# Nanobody edits against 7,8-dihydroneopterin aldolase

The target is 7,8-dihydroneopterin aldolase from Bacteroidota.

Target sequence: MAKHTIEVNGIKCYSFHGCLVEEEKIGGHYTVNVSIVTNFEKSFKSDELKDTVDYVSINAIVKSEMDIRSKLIEHVGHRIIKRLKQEIKGIQSSKVKIIKHTPPIGGDVDDVAIIIEE

Starting nanobody, numbered sequentially along the chain: DVQLVESGGGLVQAGGSLGLSCAASGTTIRGNIVGWYRQAPGKQREMVATSTSDGETYYADSAKGRFTISRDNAKNTVYLQMNSLKPEDTAVYYCNYVKILSSSNGDVYWGQGTQVTVSS

The predicted pose of the binder on its target:
């Protein structure tokens, strides 16, 4: 079976995830990258959007779910993966990376990231 | 600027039906993504139905076969028809709108919510 990859990278979100009060009240900056393994062989010939993965829908899923607060970014990542599986046709596998910039974890840390692949 | 106003919520008996609407202003829903979410007491807000920019529709498992999302681009309005309602459908229902700015960027908007209460 042919395996083709589509990536939607650099989805910028201002979100309120985390266990701390300031995270819930003030929020923070996040970047989400999505990678989808699929088969878009049909679109090679048809040149039709309906025959490939809808990048705009991927973006909308990420933005809407990231706008709903979770204490753990792993929980948000799981919600995103579940919606991708349900709403993006032809997924063989998907990978979501959520990057939390300037995390409030002592020291001079640029970011913390989680990756969920299913 | 962008405003989403839900209406149609209320009290309904189990097994009944209810239609929700969401009027958008300051934007055009045509070509953008719209949806309905709900938040039950003590639970996280969750997707119920979504309508993509090209008109495809998707539903949460709990809503399939009972709920129908639709839109009227001329009236700039999104609808949710809810049939065979159950007490577990009791929640505040929110209109969701993603204004597409690019393939990897968009603005998310929410309405104020409308209460749906399903009594046994």

Every structure here is modeled, and every binding outcome is a prediction drawn from those models, not a measurement.

## Val98 to Leu, Asn105 to His

In the binder's CDR3, Val98 rests against target Ala60, and the Asn105 backbone hydrogen-bonds to target Asn59. The mutant is strongly disfavored by the calculation relative to the start. It cannot be placed reliably, so crowding by the larger leucine is only a possibility.

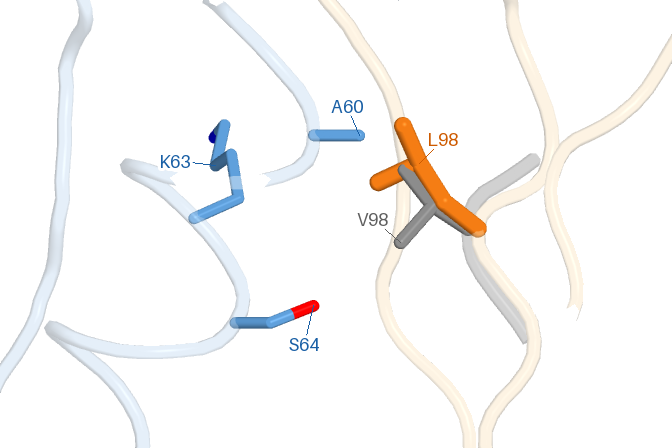
Val98 to Leu, with the old side chain gray, the new one orange, and target Ala60, Lys63 and Ser64 blue. Only one of the repeated predictions is pictured each time, with dashes for its possible hydrogen bonds; the discussion ignores those that don't recur across predictions.

## Ser53 to Ala, Tyr58 to Leu, Ile100 to Val, Gly106 to Asp

Binder Ser53 has no steady partner, Tyr58 contacts target Glu87 and hydrogen-bonds to its backbone, Ile100 touches target Val56, and the Gly106 backbone bonds to target Lys63. Predicted affinity decreases sharply. No dependable pose emerges, although losing the tyrosine hydroxyl could contribute.

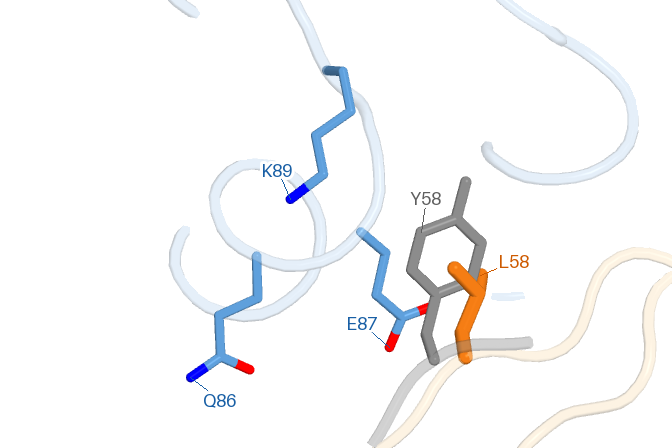
Tyr58 to Leu beside target Gln86, Glu87 and Lys89.

## Arg30 to Ser, Ile33 to Tyr, Ser53 to Pro, Ser103 to Val

Ile33 in CDR1 lies against target Val56 and Ala60, while Ser103 grazes target Val8, Tyr55 and Asn59. Binder Arg30 and Ser53 lack steady contacts. This mutant is a far poorer predicted binder. Its placement is too uncertain to show why, though proline might distort CDR2.

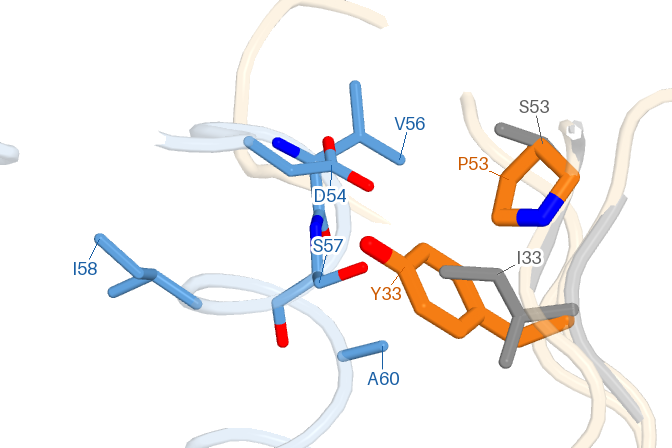
Ile33 to Tyr and Ser53 to Pro, laid onto the earlier pose, near target Asp54, Val56, Ser57 and Ala60.

## Tyr58 to Leu, Val98 to Leu, Ser104 to Arg, Gly106 to Asp

Binder Tyr58, Val98 and Gly106 meet target Glu87, Ala60 and Lys63 respectively, and Ser104 skims target Val8 through Ile11 and Asn59. The set is predicted to be very harmful. No trustworthy pose results, perhaps because three contacting positions change at once.

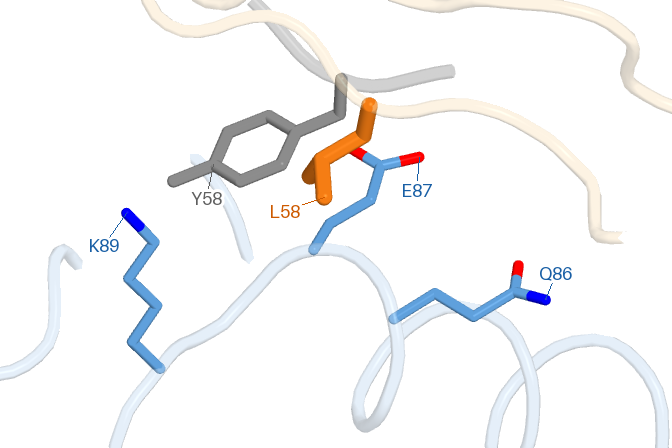
Tyr58 to Leu with target Gln86, Glu87 and Lys89.

## Thr50 to Asp, Ser102 to Asp, Ser103 to Gly, Asn105 to Gln

Binder Thr50 lightly touches target Arg83 and Glu87. Both serines brush target Asn59, which bonds to the binder's Asn105 backbone. Predicted affinity is essentially unchanged, and the start remains the running best.

Asp50 forms a salt bridge with target Arg83 but approaches the like-charged Glu87. Binder Asp102 and Gly103 make no steady contacts, and the Gln105 backbone bonds to target Lys63 in place of Gly106. Binder Asn96 loses its bond to target Ser64. Gains and losses plausibly cancel.

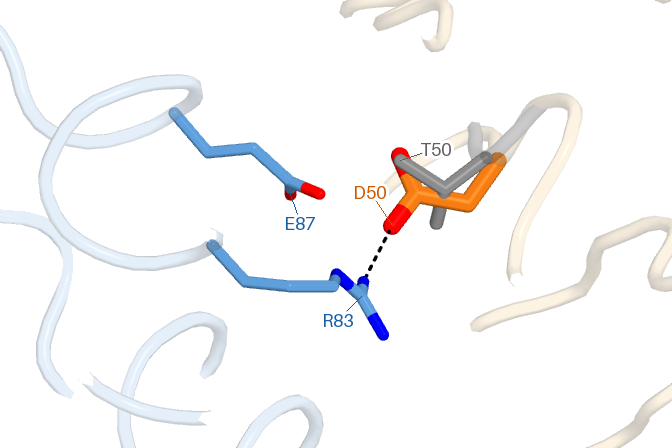
Thr50 to Asp beside target Arg83 and Glu87.

## Tyr58 to Arg, Gly106 to Glu

These edits replace the binder residues that hydrogen-bond to target Glu87 and Lys63. The calculation heavily disfavors the pair. Although both new charges look complementary to those partners, there is no reliable pose, and contacts cannot explain the result.

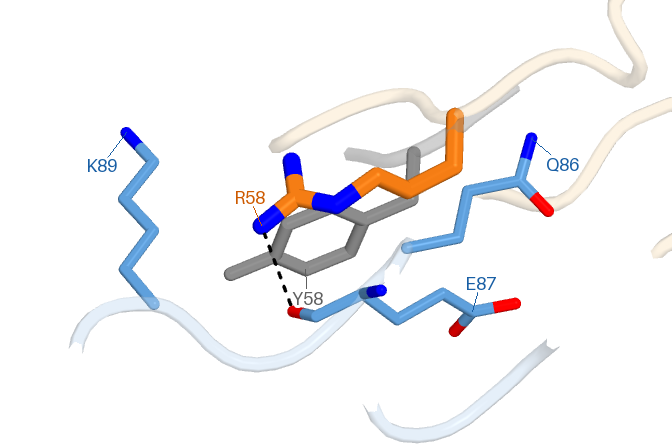
Tyr58 to Arg near target Gln86, Glu87 and Lys89.

## Tyr58 to Phe, Val108 to Asn

Binder Tyr58 bonds to the target's Glu87 backbone, and Val108 leans on target Lys63 and Asp67. The mutant is a much poorer predicted binder. Its pose is unresolved, but polar asparagine may be ill suited to packing along the lysine's hydrocarbon stem.

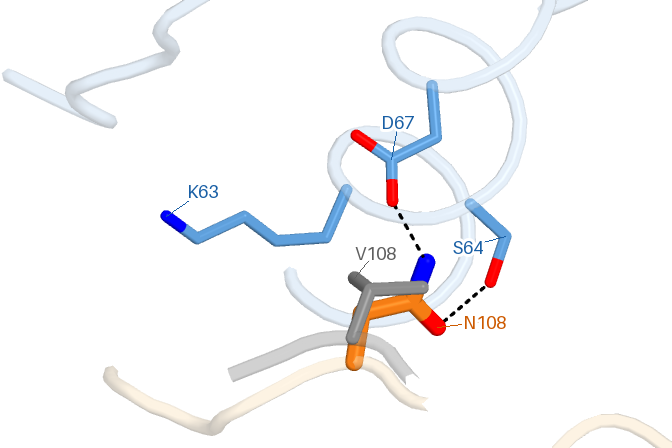
Val108 to Asn beside target Lys63, Ser64 and Asp67.

## Tyr58 to Leu, Ile100 to Arg, Ser103 to Thr, Ser104 to Gln

Binder Tyr58 and Ile100 contact target Glu87 and Val56, while both serines graze target Val8 and Asn59. Predicted affinity decreases steeply, leaving the start as the running best. No credible placement appears; putting a charge against hydrophobic Val56 is one possible cost.

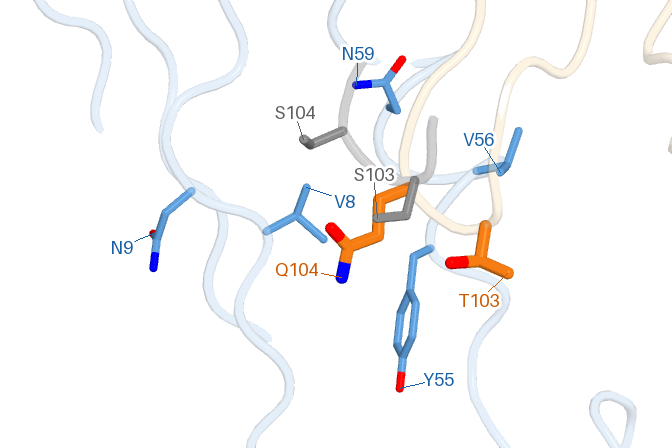
Ser104 to Gln and Ser103 to Thr near target Val8, Asn9, Tyr55 and Asn59.

## Ser53 to Arg, Ser104 to Asn

Ser53 in CDR2 has no stable partner, and Ser104 in CDR3 only skims target Val8 through Ile11 and Asn59. This pair is favored by the calculation and becomes the running best.

Arg53 forms a salt bridge with target Asp54 and lies against Val56. Asn104 hydrogen-bonds to the target's Asn9 backbone and contacts Gly10 and Ile11. The longer side chains probably span gaps that serine cannot, though their contributions are not separated.

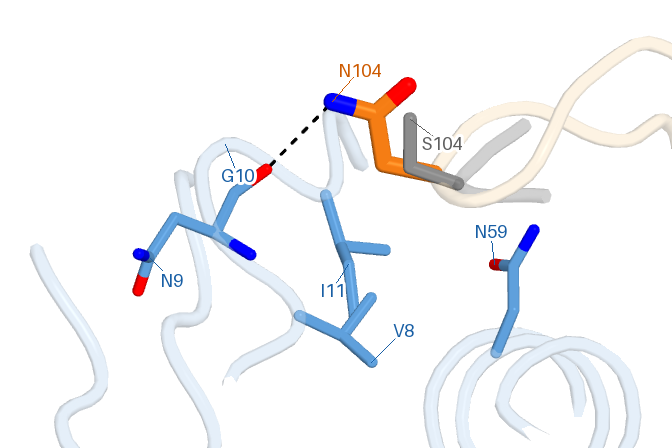
Ser104 to Asn beside target Asn9, Gly10 and Ile11.

## Thr52 to Tyr, Tyr58 to Phe

In CDR2, Thr52 just reaches target Ser57, and Tyr58 bonds to the target's Glu87 backbone. Predicted affinity increases, and both edits carry forward.

Tyr52 settles against target Ser57 and Ile61 and hydrogen-bonds to Arg83 and Glu87. Phe58 gives up the backbone bond but keeps its packing. Binder Thr50 gains a bond to target Arg83, and the like-charge approach between binder Asp54 and target Asp54 disappears. The new polar network likely outweighs the lost hydroxyl.

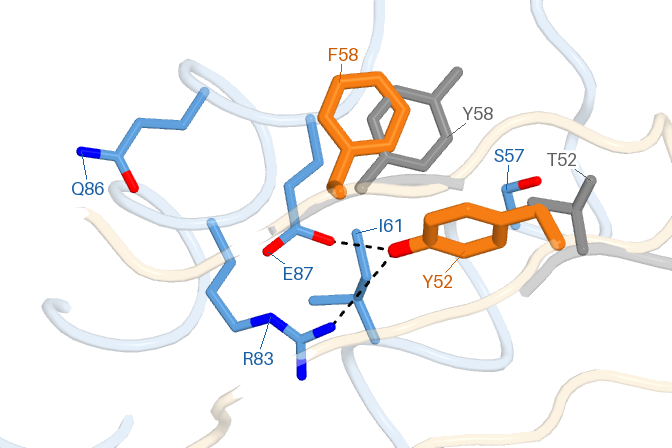
Thr52 to Tyr and Tyr58 to Phe with target Ser57, Ile61, Arg83 and Glu87.

## Ile33 to Tyr, Asn104 to Thr

Binder Ile33 now touches only target Ala60, while Asn104 engages target Asn9 through Ile11. The edits are predicted to be harmful and are dropped.

Thr104 retains only target Ile11. Tyr33 keeps target Ala60 and bonds to Arg83, while binder Tyr52 loses target Arg83 and Ile61. Either the missing backbone bond or competition between the tyrosines could be responsible.

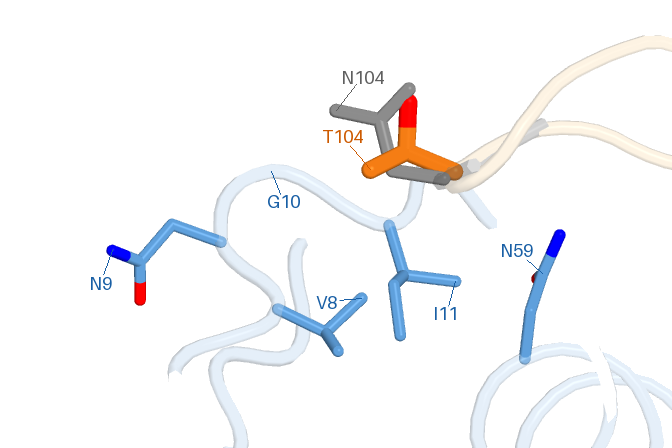
Asn104 to Thr near target Asn9, Gly10 and Ile11.

## Phe58 to Leu, Asn104 to Glu

Binder Phe58 rests on target Glu87, and Asn104 bonds to the target's Asn9 backbone. The calculation strongly disfavors this mutant. Leu58 still reaches target Glu87, but Glu104 merely brushes target Asn59, which loses its bond to binder Asn105. A loosened CDR3 is a plausible cause, although the missing ring may also matter.

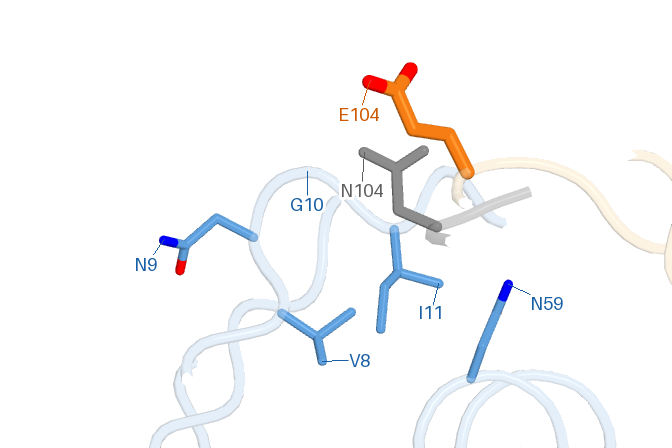
Asn104 to Glu with target Asn9, Ile11 and Asn59.

## Arg53 to Tyr, Ser102 to Arg

Binder Arg53 pairs with target Asp54 and touches Val56, and the Ser102 backbone now bonds to target Asn59. The result is a far poorer predicted binder.

Tyr53 keeps both partners but trades the salt bridge for a hydrogen bond, and Arg102 finds no steady contact. Binder Ile33 and Tyr52 also lose contacts, suggesting a disturbance beyond the lost charge pair.

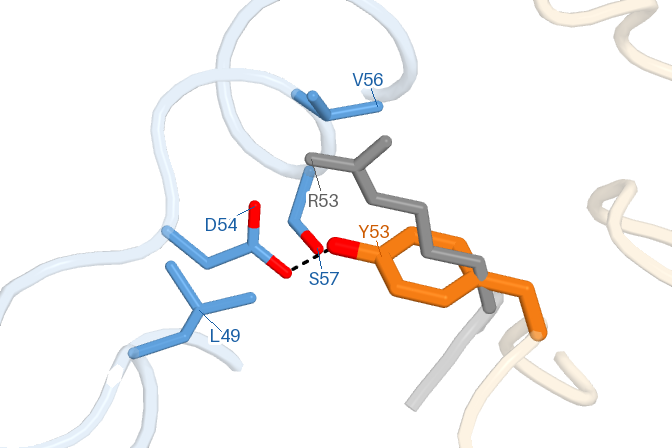
Arg53 to Tyr beside target Leu49, Asp54, Val56 and Ser57.

## Ile33 to Tyr, Glu56 to Asp, Ser103 to Glu, Gly106 to Val

In the running best, Ile33 touches target Ala60 and Glu56 forms a salt bridge with target Lys89. Ser103 contacts target Tyr55 and Asn59, and the Gly106 backbone bonds to target Lys63. The set is predicted to be helpful, and all four edits carry forward.

Tyr33 covers target Val56, Ser57 and Ala60, hydrogen-bonding to the serine's side chain and backbone. Glu103 bonds to target Tyr55, and Val106 keeps the backbone bond while packing against target Asn59 and Lys63. These gains apparently outweigh the lost salt bridge and several lost contacts of binder Tyr52. Tyr33 also appears in two disfavored mutants, so any benefit from it may depend on its neighbors.

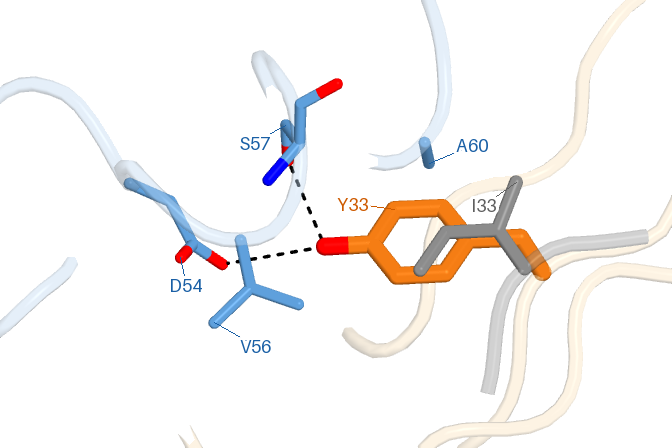
Ile33 to Tyr with target Asp54, Val56, Ser57 and Ala60.

## Thr50 to Asp, Tyr52 to His

Binder Thr50 grazes target Arg83, and Tyr52 both touches and hydrogen-bonds to target Glu87. The pair is predicted to be harmless but brings no gain and is not kept. His52 preserves the tyrosine's contacts. Asp50 again bridges to target Arg83 while nearing Glu87, so attraction and repulsion may balance.

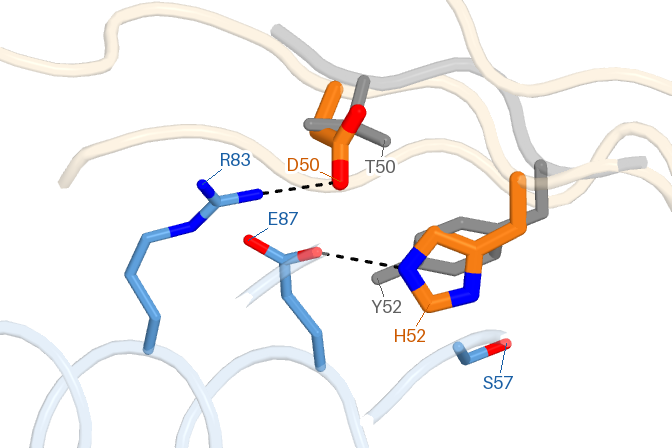
Tyr52 to His and Thr50 to Asp near target Ser57, Arg83 and Glu87.

## Tyr52 to Lys, Asn96 to Ser, Val98 to Leu, Glu103 to Met

Binder Tyr52 and Glu103 bond to target Glu87 and Tyr55, Asn96 skims target Ser64, and Val98 sits against target Ala60. Predicted affinity decreases greatly, and no reliable pose remains. Every mutant containing Leu98 fares this way, hinting at limited room, but none isolates that edit.

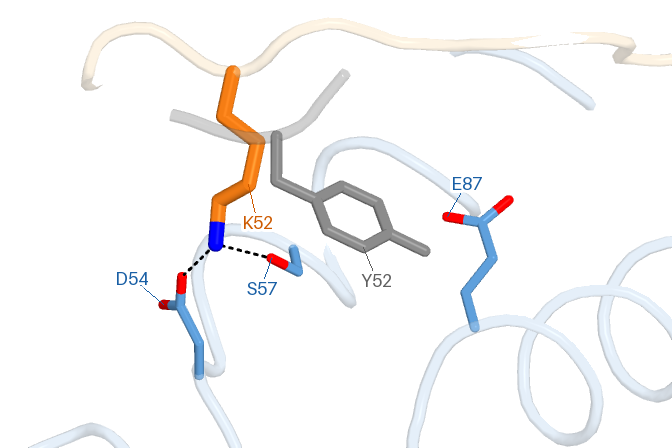
Tyr52 to Lys with target Asp54, Ser57 and Glu87.

## The final design and what the predictions favor

The overall best carries Tyr33, Tyr52, Arg53, Asp56, Phe58, Glu103, Asn104 and Val106, and is a far better predicted binder than the start.

Final sequence: DVQLVESGGGLVQAGGSLGLSCAASGTTIRGNYVGWYRQAPGKQREMVATSYRDGDTFYADSAKGRFTISRDNAKNTVYLQMNSLKPEDTAVYYCNYVKILSENNVDVYWGQGTQVTVSS

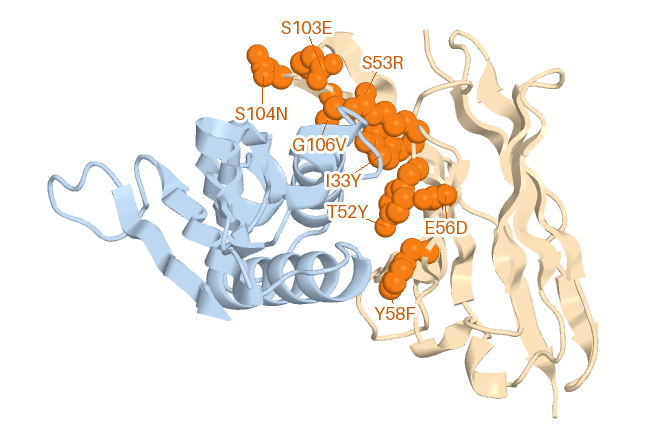
The final complex, with the target pale blue, the binder pale orange and side chains that differ from the start as orange spheres.

The modeled site is mostly helical. The binder's framework residues Tyr37, Gln44, Arg45, Met47 and Trp110 hold target Asp67 through Ser70, Arg79 and Arg83; their tolerance for edits is untested.

In CDR1 and CDR2, the predictions favor tyrosine at 33 where it can bond to target Ser57, and arginine at 53 for target Asp54. Facing target Glu87, they favor a hydrogen-bonding ring at 52 and an aromatic ring at 58. In CDR3, they favor branched hydrophobic residues at 98, 100, 106 and 108 along the target helix, a hydrogen-bond partner for target Tyr55 at 103, and asparagine at 104, although that residue is not among the final model's firm contacts.

The calculation disfavors every mutant with leucine at binder position 58 or 98, an acid at 106, or a replacement for Arg53 or Asn104. Because the edits come in groups, each of these preferences is an inference.